# Nanobody variants against ribosomal protein uS17

The starting design is a nanobody that lies against the β-strands and adjoining loops of bacterial uS17, a protein of the small ribosomal subunit.

Target sequence: MKEGQQHRREWYGNVVSNKMNKTVVVAVERSVIHPIYKKVLRRVTKLKAHDEGNVCKVGDRVQLSETRPISKDKHWRVVRVMVKGQPEK

Starting nanobody: QWQLVESGGGLVQAGGSLRLSCTASGFTVRDNNMGWYRQTAGNEREWVAFIFSDGTTFYADSVKGRFTISRDNAKNTVYLQMNSLKPEDTAVYYCAADDTGRGGMSWGQGTPVTVSS

Co-folded model of the target and the binder:
């Protein structure tokens, strides 16, 4: 098994829950290759990500980065909020 | 140029229903994550629902069981079916498209919905 050796994977997704302290659930769509048929599939998965400042709101689009496990289920952190779910003035 | 045009808003009595439509141009709804948001005066814009390119849907807790997001890829249109409407659902509803390649969202101009008691 290989950990990301100086590489951090970056993902983009939409926050679908922010009810936990310093933790958000983000829905991420990614392309995967079926191991048998070798076809590209699109999959949506939910990831738990660390939100240190509790700054994410449901509906925000965020950038995630892979990190050392913060907890059993949390291997991602929010890098930045790319699009707020609020209008800009 | 990505454009989104909402329609279907209006005045409705509590307990009633409306269906909002959002027709896209410049891109295909099939290939993009789409959503609905709403906003009341003086408040933050609130997320309502997402539909992802694979058809997976998510809803805000306040609308689960009452609202349904859907799409018609042939018409390049996203819908929000709103049932059992409450006065608290009164807002301007915005369609949004998630442009992953540009790192942002495209917004429509909004369609107002008023639910009277």
């Amino acid at each position: 098994m290989k950990e990301g050796q100086q590489h951090r994977r970056e993902w983009y997704g939409n926050v679908v829950s922010n009810k936990m302290n310093k933790t958000v659930v983000v829905a991420v769509e990614r392309s995967v290759i079926h191991p048998i048929y070798k076809k590209v599939l699109r999959r949506v998965t939910k990831l738990k990500a660390h939100d240190e400042g509790n700054v994410c709101k449901v509906g925000d689009r965020v950038q995630l980065s892979e990190t050392r496990p913060i907890s059993k289920d949390k291997h991602w952190r929010v890098v930045r909020v790319m699009v707020k779910g609020q209008p800009e003035k | 140029q990505w454009q989104l045009v909402e329609s279907g808003g209006g005045l409705v009595q509590a307990g009633g229903s409306l269906r909002l439509s959002c027709t896209a141009s410049g891109f295909t709804v099939r290939d993009n994550n789409m959503g609905w948001y709403r906003q009341t005066a003086g408040n933050e814009r609130e997320w309502v629902a997402f539909i992802f390119s694979d058809g997976t849907t998510f809803y805000a807790d306040s609308v689960k069981g009452r609202f349904t997001i859907s799409r018609d890829n042939a018409k390049n249109t996203v819908y929000l079916q709103m049932n059992s409407l409450k006065p608290e659902d009164t807002a301007v509803y915005y369609c949004a498209a998630d442009d992953t390649g540009r790192g942002g969202m495209s917004w429509g101009q909004g369609t107002p919905v008023t639910v009277s008691s």

Numbering runs sequentially along each chain, without an antibody scheme. The nanobody's CDR2 lays Phe50, Phe52 and Phe58 across a surface that includes the target's Asn14, Val16, Ala27 and Val44. Framework residues Tyr37 and Trp47 settle around target Gly59, while Glu44 and Asp61 pair with target Lys57 and Lys19, respectively. CDR3 reaches the target's Arg61 and Val83.

All structures and binding effects here are computed, and none has been tested experimentally. Each mutant is compared with its parent, the best design up to that point.

## 1. F58M

The binder's Phe58 rests against target Val16, Ala27, Val44 and Lys46. Replacing it with methionine is predicted to be harmful, so phenylalanine stays. The mutant cannot be placed reliably on the target, but a flexible chain may cover this patch less well than a flat ring.

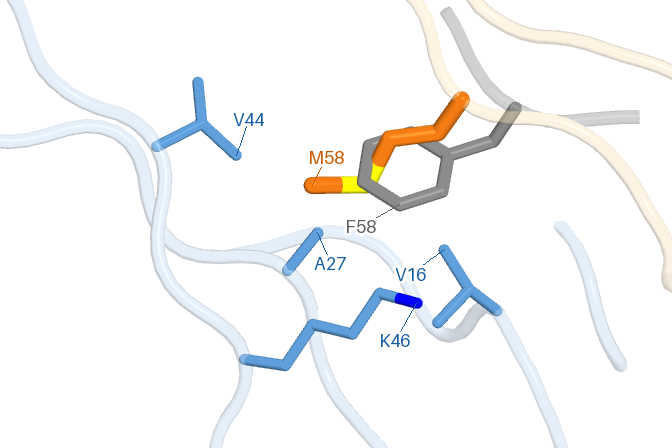
F58M beside target Val16, Ala27, Val44 and Lys46, with the old side chain gray, the new one orange and target residues blue. Here and below, any dashes link polar atoms that lie close in one sampled model; some don't hold up in repeat predictions, and the text doesn't count them.

## 2. M105R

Met105, in CDR3, lies against target Val83. With arginine, predicted binding is greatly improved, and this mutant becomes the parent. Arg105 keeps the Val83 contact and adds a hydrogen bond to the target's Gly59 backbone, probably benefiting from a long stem that ends in a polar donor. Meanwhile, binder Asp98 trades its salt bridge with target Arg61 for a hydrogen bond to Asn14.

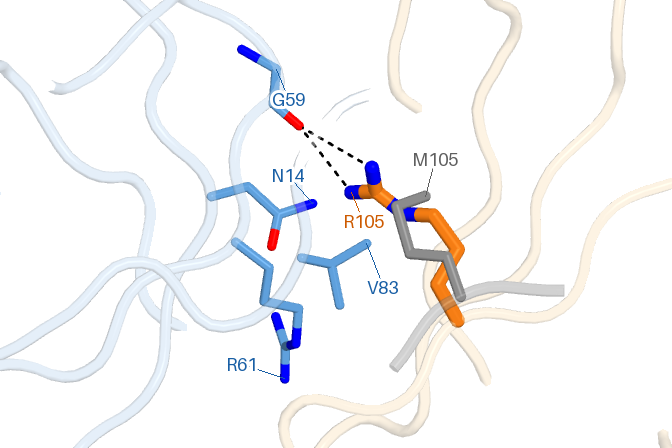
M105R with target Asn14, Gly59, Arg61 and Val83.

## 3. D54A

In the parent, Asp54 of CDR2 touches target Val44. Alanine is predicted to be helpful and is carried forward. It leans on target Arg42 and hydrogen-bonds through its backbone to Glu29. Binder Phe52 also gains contact with Glu29, although binder Asp31 loses a backbone hydrogen bond to Arg42. Asp54 sat near Glu29 in the starting model, so relief of charge repulsion is a plausible explanation.

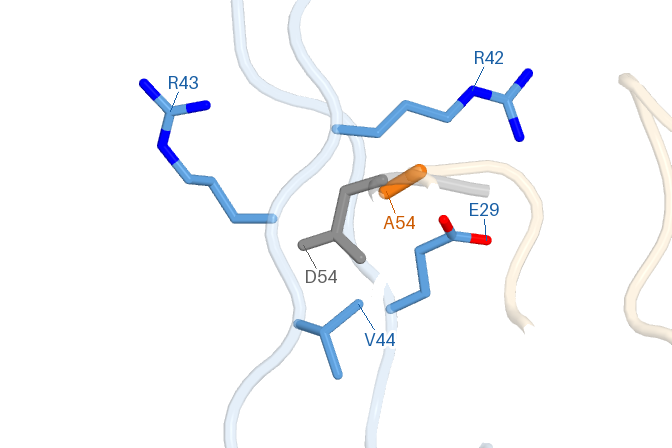
D54A with target Glu29, Arg42, Arg43 and Val44.

## 4. F52W

The binder's Phe52 covers target Asn14, Ala27, Glu29 and Val44. Tryptophan sharply reduces predicted binding and is not kept. The larger ring reaches target Val28 as well, but binder Trp47 loses target Val16, and binder Ala54 loses target Arg42. The added bulk seems to disturb the neighboring fit.

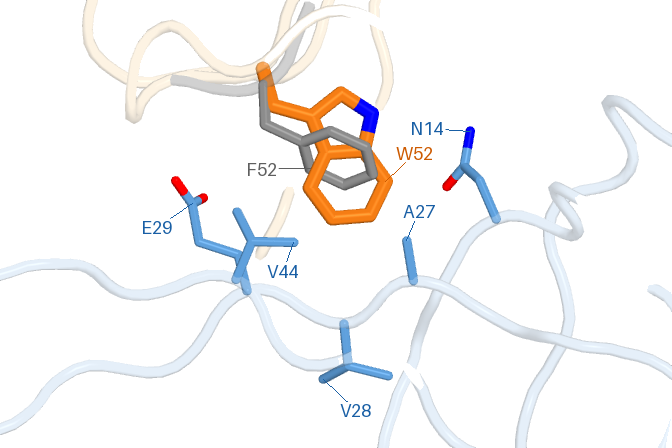
F52W with target Asn14, Ala27, Val28, Glu29 and Val44.

## 5. F58S

Serine replaces the binder ring that spans target Val16, Ala27, Val44 and Lys46. This is predicted to be very harmful, and the parent stands. No dependable pose emerges, though a small polar side chain would presumably leave the hydrophobic patch uncovered.

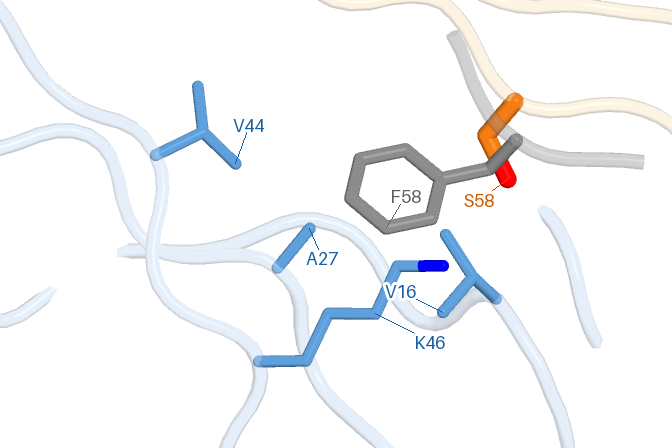
F58S with target Val16, Ala27, Val44 and Lys46.

## 6. N33P and G103L

Asn33 of CDR1 only grazes target Asn14, Glu29 and Arg61, and Gly103 of CDR3 scarcely reaches target Met82 and Val83. Together the replacements improve predicted binding, and both enter the parent. Leu103 now packs against Met82, while Pro33 remains in light contact with Asn14 and Arg61. Hydrophobic packing or a stiffer CDR1 could be responsible, but this mutant cannot separate them.

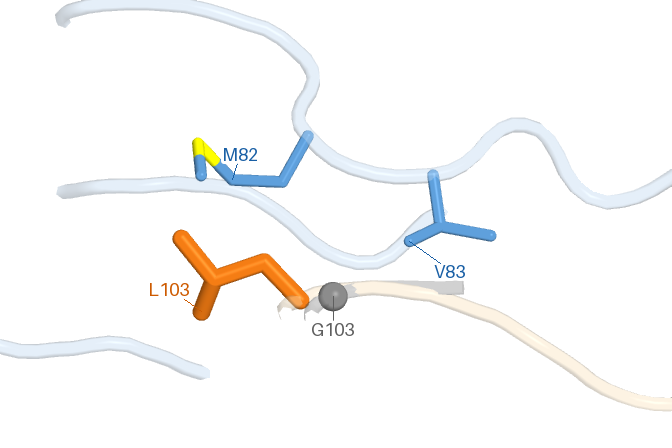
G103L with target Met82 and Val83.

## 7. F58V and L103G

Binder Phe58 sits on target Val16, Ala27, Val44 and Lys46, and binder Leu103 on target Met82. Shortening both greatly reduces predicted binding, so neither replacement is kept. Val58 reaches only Val16, and Gly103 hardly meets Met82. Lost packing at either site, or both, is the likely cause.

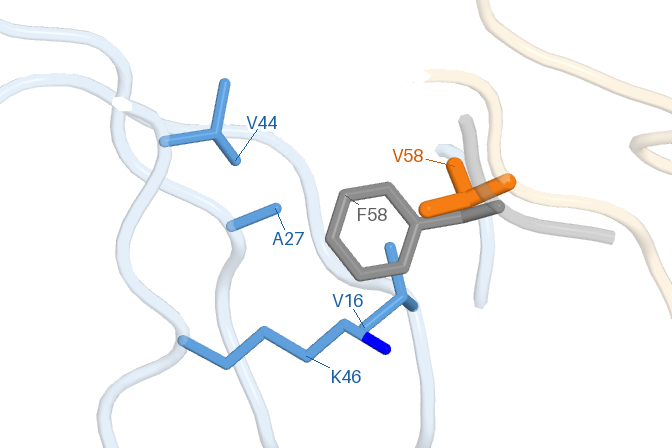
F58V with target Val16, Ala27, Val44 and Lys46.

## 8. T100E

Thr100, in CDR3, just brushes target Arg61. With glutamate, predicted binding is essentially unchanged, and the parent keeps threonine. Glu100 forms a salt bridge with Arg61 but also approaches target Glu29, so attraction and repulsion may cancel.

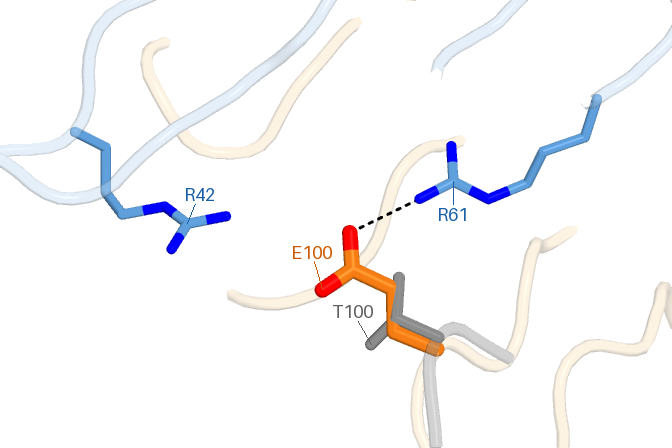
T100E with target Arg42 and Arg61.

## 9. P33D

The binder's Pro33 makes glancing contact with target Asn14 and Arg61. Aspartate is predicted to be strongly harmful, so proline stays. Asp33 brings a negative charge near target Glu29, and that repulsion, perhaps with the loss of proline's rigidity, appears to outweigh a restored salt bridge between binder Asp98 and target Arg61.

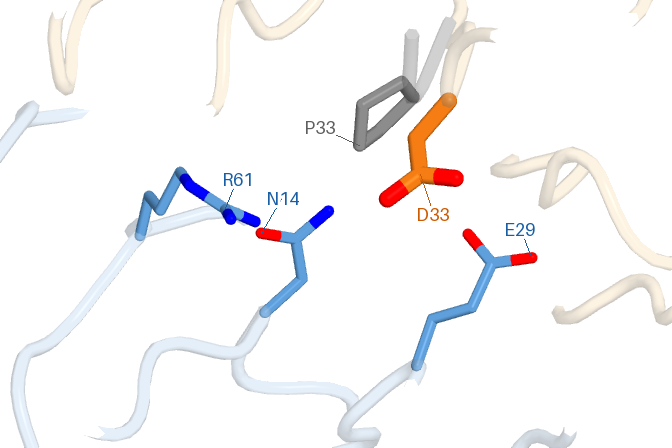
P33D with target Asn14, Glu29 and Arg61.

## 10. L103V

The binder's Leu103 leans on target Met82. Valine is predicted to be harmless but offers no clear gain, and leucine remains. Val103 still meets Met82, suggesting that a smaller hydrophobic side chain is enough here.

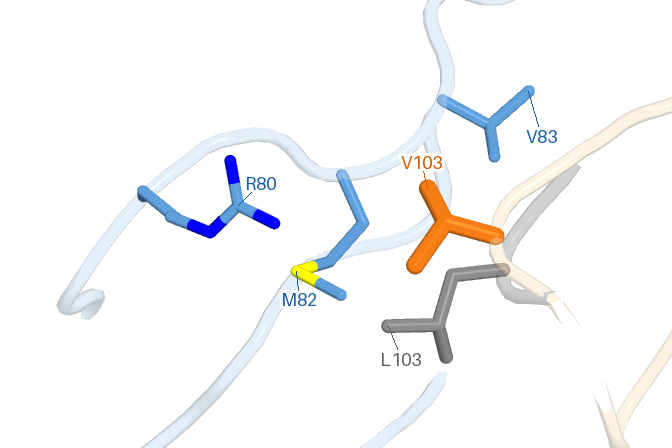
L103V with target Arg80, Met82 and Val83.

## 11. F52Y

This replacement adds a hydroxyl to the binder ring lying on target Asn14, Ala27, Glu29 and Val44. Predicted binding is reduced, and Phe52 is retained. Tyrosine keeps those neighbors and gains a hydrogen bond to Asn14, so the contacts do not explain the result. Partly burying the hydroxyl may cost more than the bond returns.

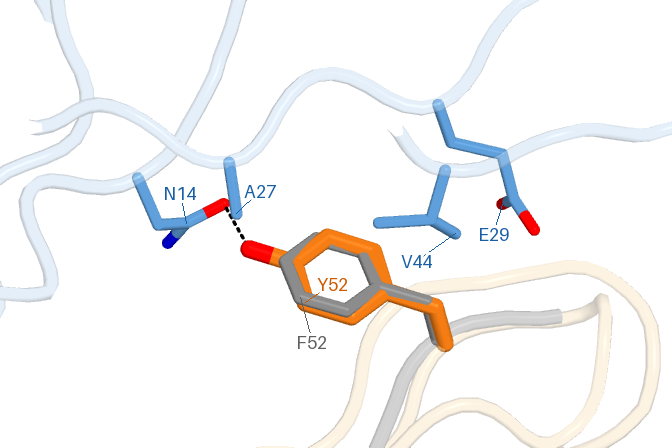
F52Y with target Asn14, Ala27, Glu29 and Val44.

## 12. T56V and F58W

Binder Thr56 touches target Val44, which binder Phe58 also covers along with Val16, Ala27 and Lys46. The pair of replacements is predicted to be harmful and is dropped. Val56 holds on to Val44, whereas Trp58 loses it while keeping the rest. A poorer ring fit is possible, although this mutant alone cannot assign the loss.

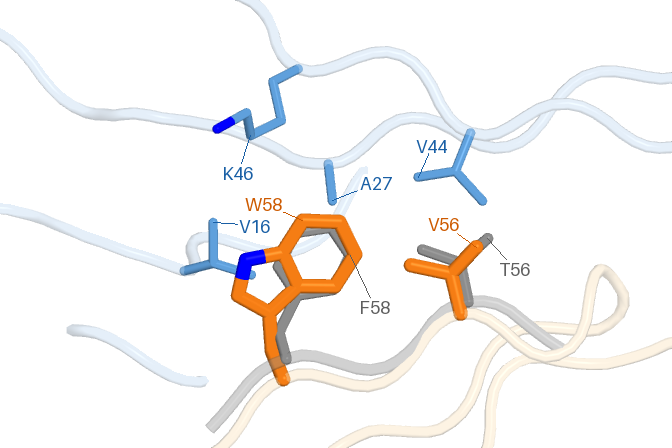
T56V and F58W with target Val16, Ala27, Val44 and Lys46.

## 13. S53T

Ser53, in CDR2, hydrogen-bonds to target Glu29 and Arg42, and its backbone also bonds to Glu29. Threonine leaves predicted binding about the same, so serine stays. The hydrogen bonds all survive, and extra packing against Glu29 apparently adds little.

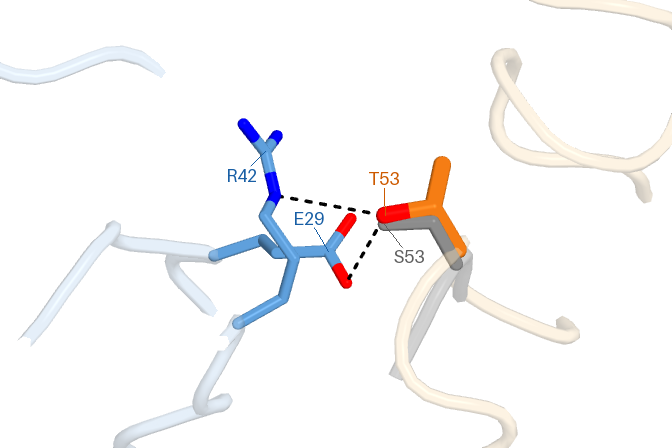
S53T with target Glu29 and Arg42.

## 14. F58W

Here the only replacement is at binder Phe58, over target Val16, Ala27, Val44 and Lys46. Predicted binding is reduced, and the parent stands. This time Trp58 keeps Val44 but loses Lys46. Tryptophan misses part of the patch in both of its models, which suggests that shape matters more than ring size.

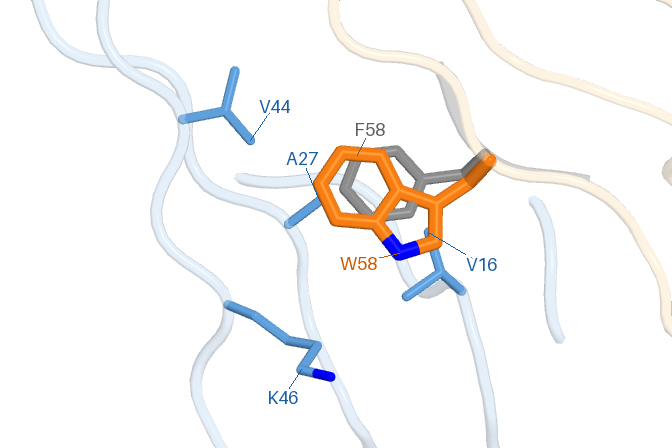
F58W with target Val16, Ala27, Val44 and Lys46.

## 15. F50V

The binder's Phe50 contacts target Asn14, Val16 and Gly59. Valine is predicted to be harmless, though it is not adopted. Val50 retains only a faint contact with Asn14, so the lost packing is not reflected in the outcome. Binder Trp47, which also covers Val16 and Gly59, may make this ring dispensable.

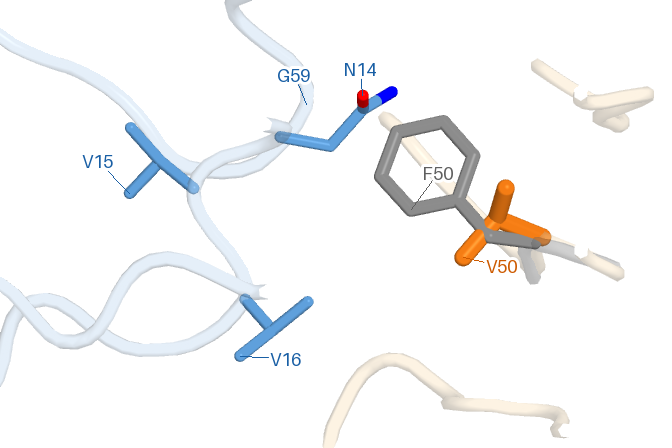
F50V with target Asn14, Val15, Val16 and Gly59.

## 16. A54S

Binder Ala54 rests on target Arg42 and bonds through its backbone to Glu29. Predicted binding is effectively unchanged with serine, and alanine remains. Ser54 preserves both contacts and adds a side-chain hydrogen bond to Glu29. Being small and uncharged seems to matter more than that extra bond.

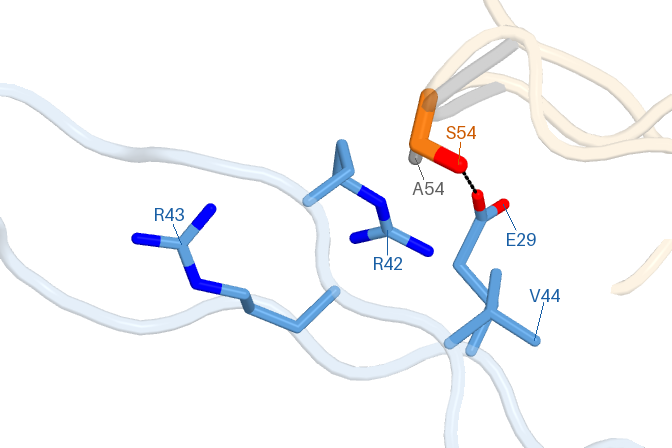
A54S with target Glu29, Arg42, Arg43 and Val44.

## 17. F52K and D98E

Binder Phe52 lies over target Asn14, Ala27, Glu29 and Val44, while binder Asp98 hydrogen-bonds to Asn14 and touches Arg61. The double replacement is predicted to be severely harmful and is not kept. Its pose is too uncertain to read contacts from. Putting a charge in place of the ring is a plausible cause, but the longer acid at position 98 may contribute.

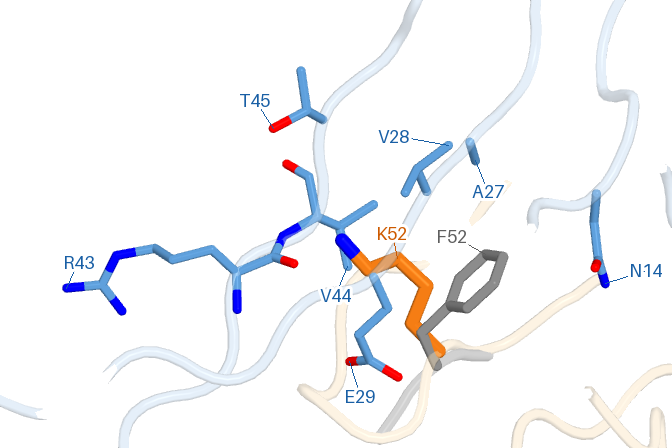
F52K laid onto the parent's pose, with target residues including Asn14, Ala27, Glu29 and Val44.

## The best design and what the target favors

The best design is mutant 6, which carries N33P, D54A, G103L and M105R. Its predicted binding is greatly improved over the start, and its interface is modeled with moderate confidence.

Final nanobody: QWQLVESGGGLVQAGGSLRLSCTASGFTVRDNPMGWYRQTAGNEREWVAFIFSAGTTFYADSVKGRFTISRDNAKNTVYLQMNSLKPEDTAVYYCAADDTGRLGRSWGQGTPVTVSS

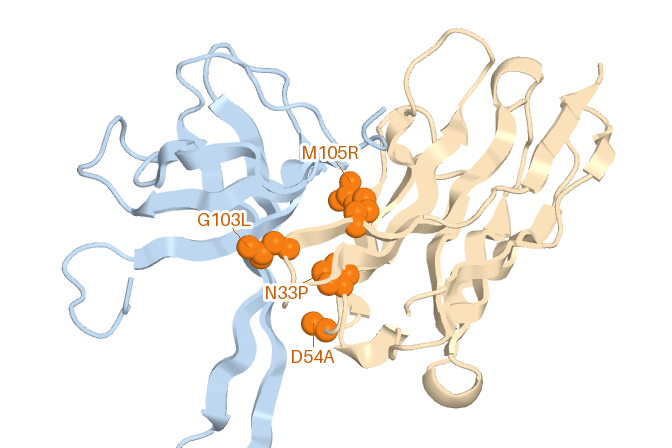
The final complex, with the target pale blue, the binder pale orange and side chains that differ from the start as orange spheres.

The predictions favor phenylalanine at binder positions 52 and 58, over the target's Val16, Ala27 and Val44 patch. Every mutant that alters either ring fares worse, even with another aromatic residue, whereas position 50 tolerates valine. In CDR3 they favor arginine at 105, which in the final model packs against target Val83 and hydrogen-bonds to the backbones of Gly59 and Lys84. Leucine or valine at binder position 103 suits target Met82, though the gain from leucine is seen only together with Pro33.

Near target Glu29, the models prefer small, uncharged binder residues: serine or threonine at 53, and alanine or serine at 54. The framework's Tyr37, Glu44, Arg45, Trp47, Asp61 and Trp107 also contact the target, but no mutant tests them. The predictions argue against aspartate at 33 or 54, and against shrinking, enlarging or adding polarity to the rings at 52 and 58.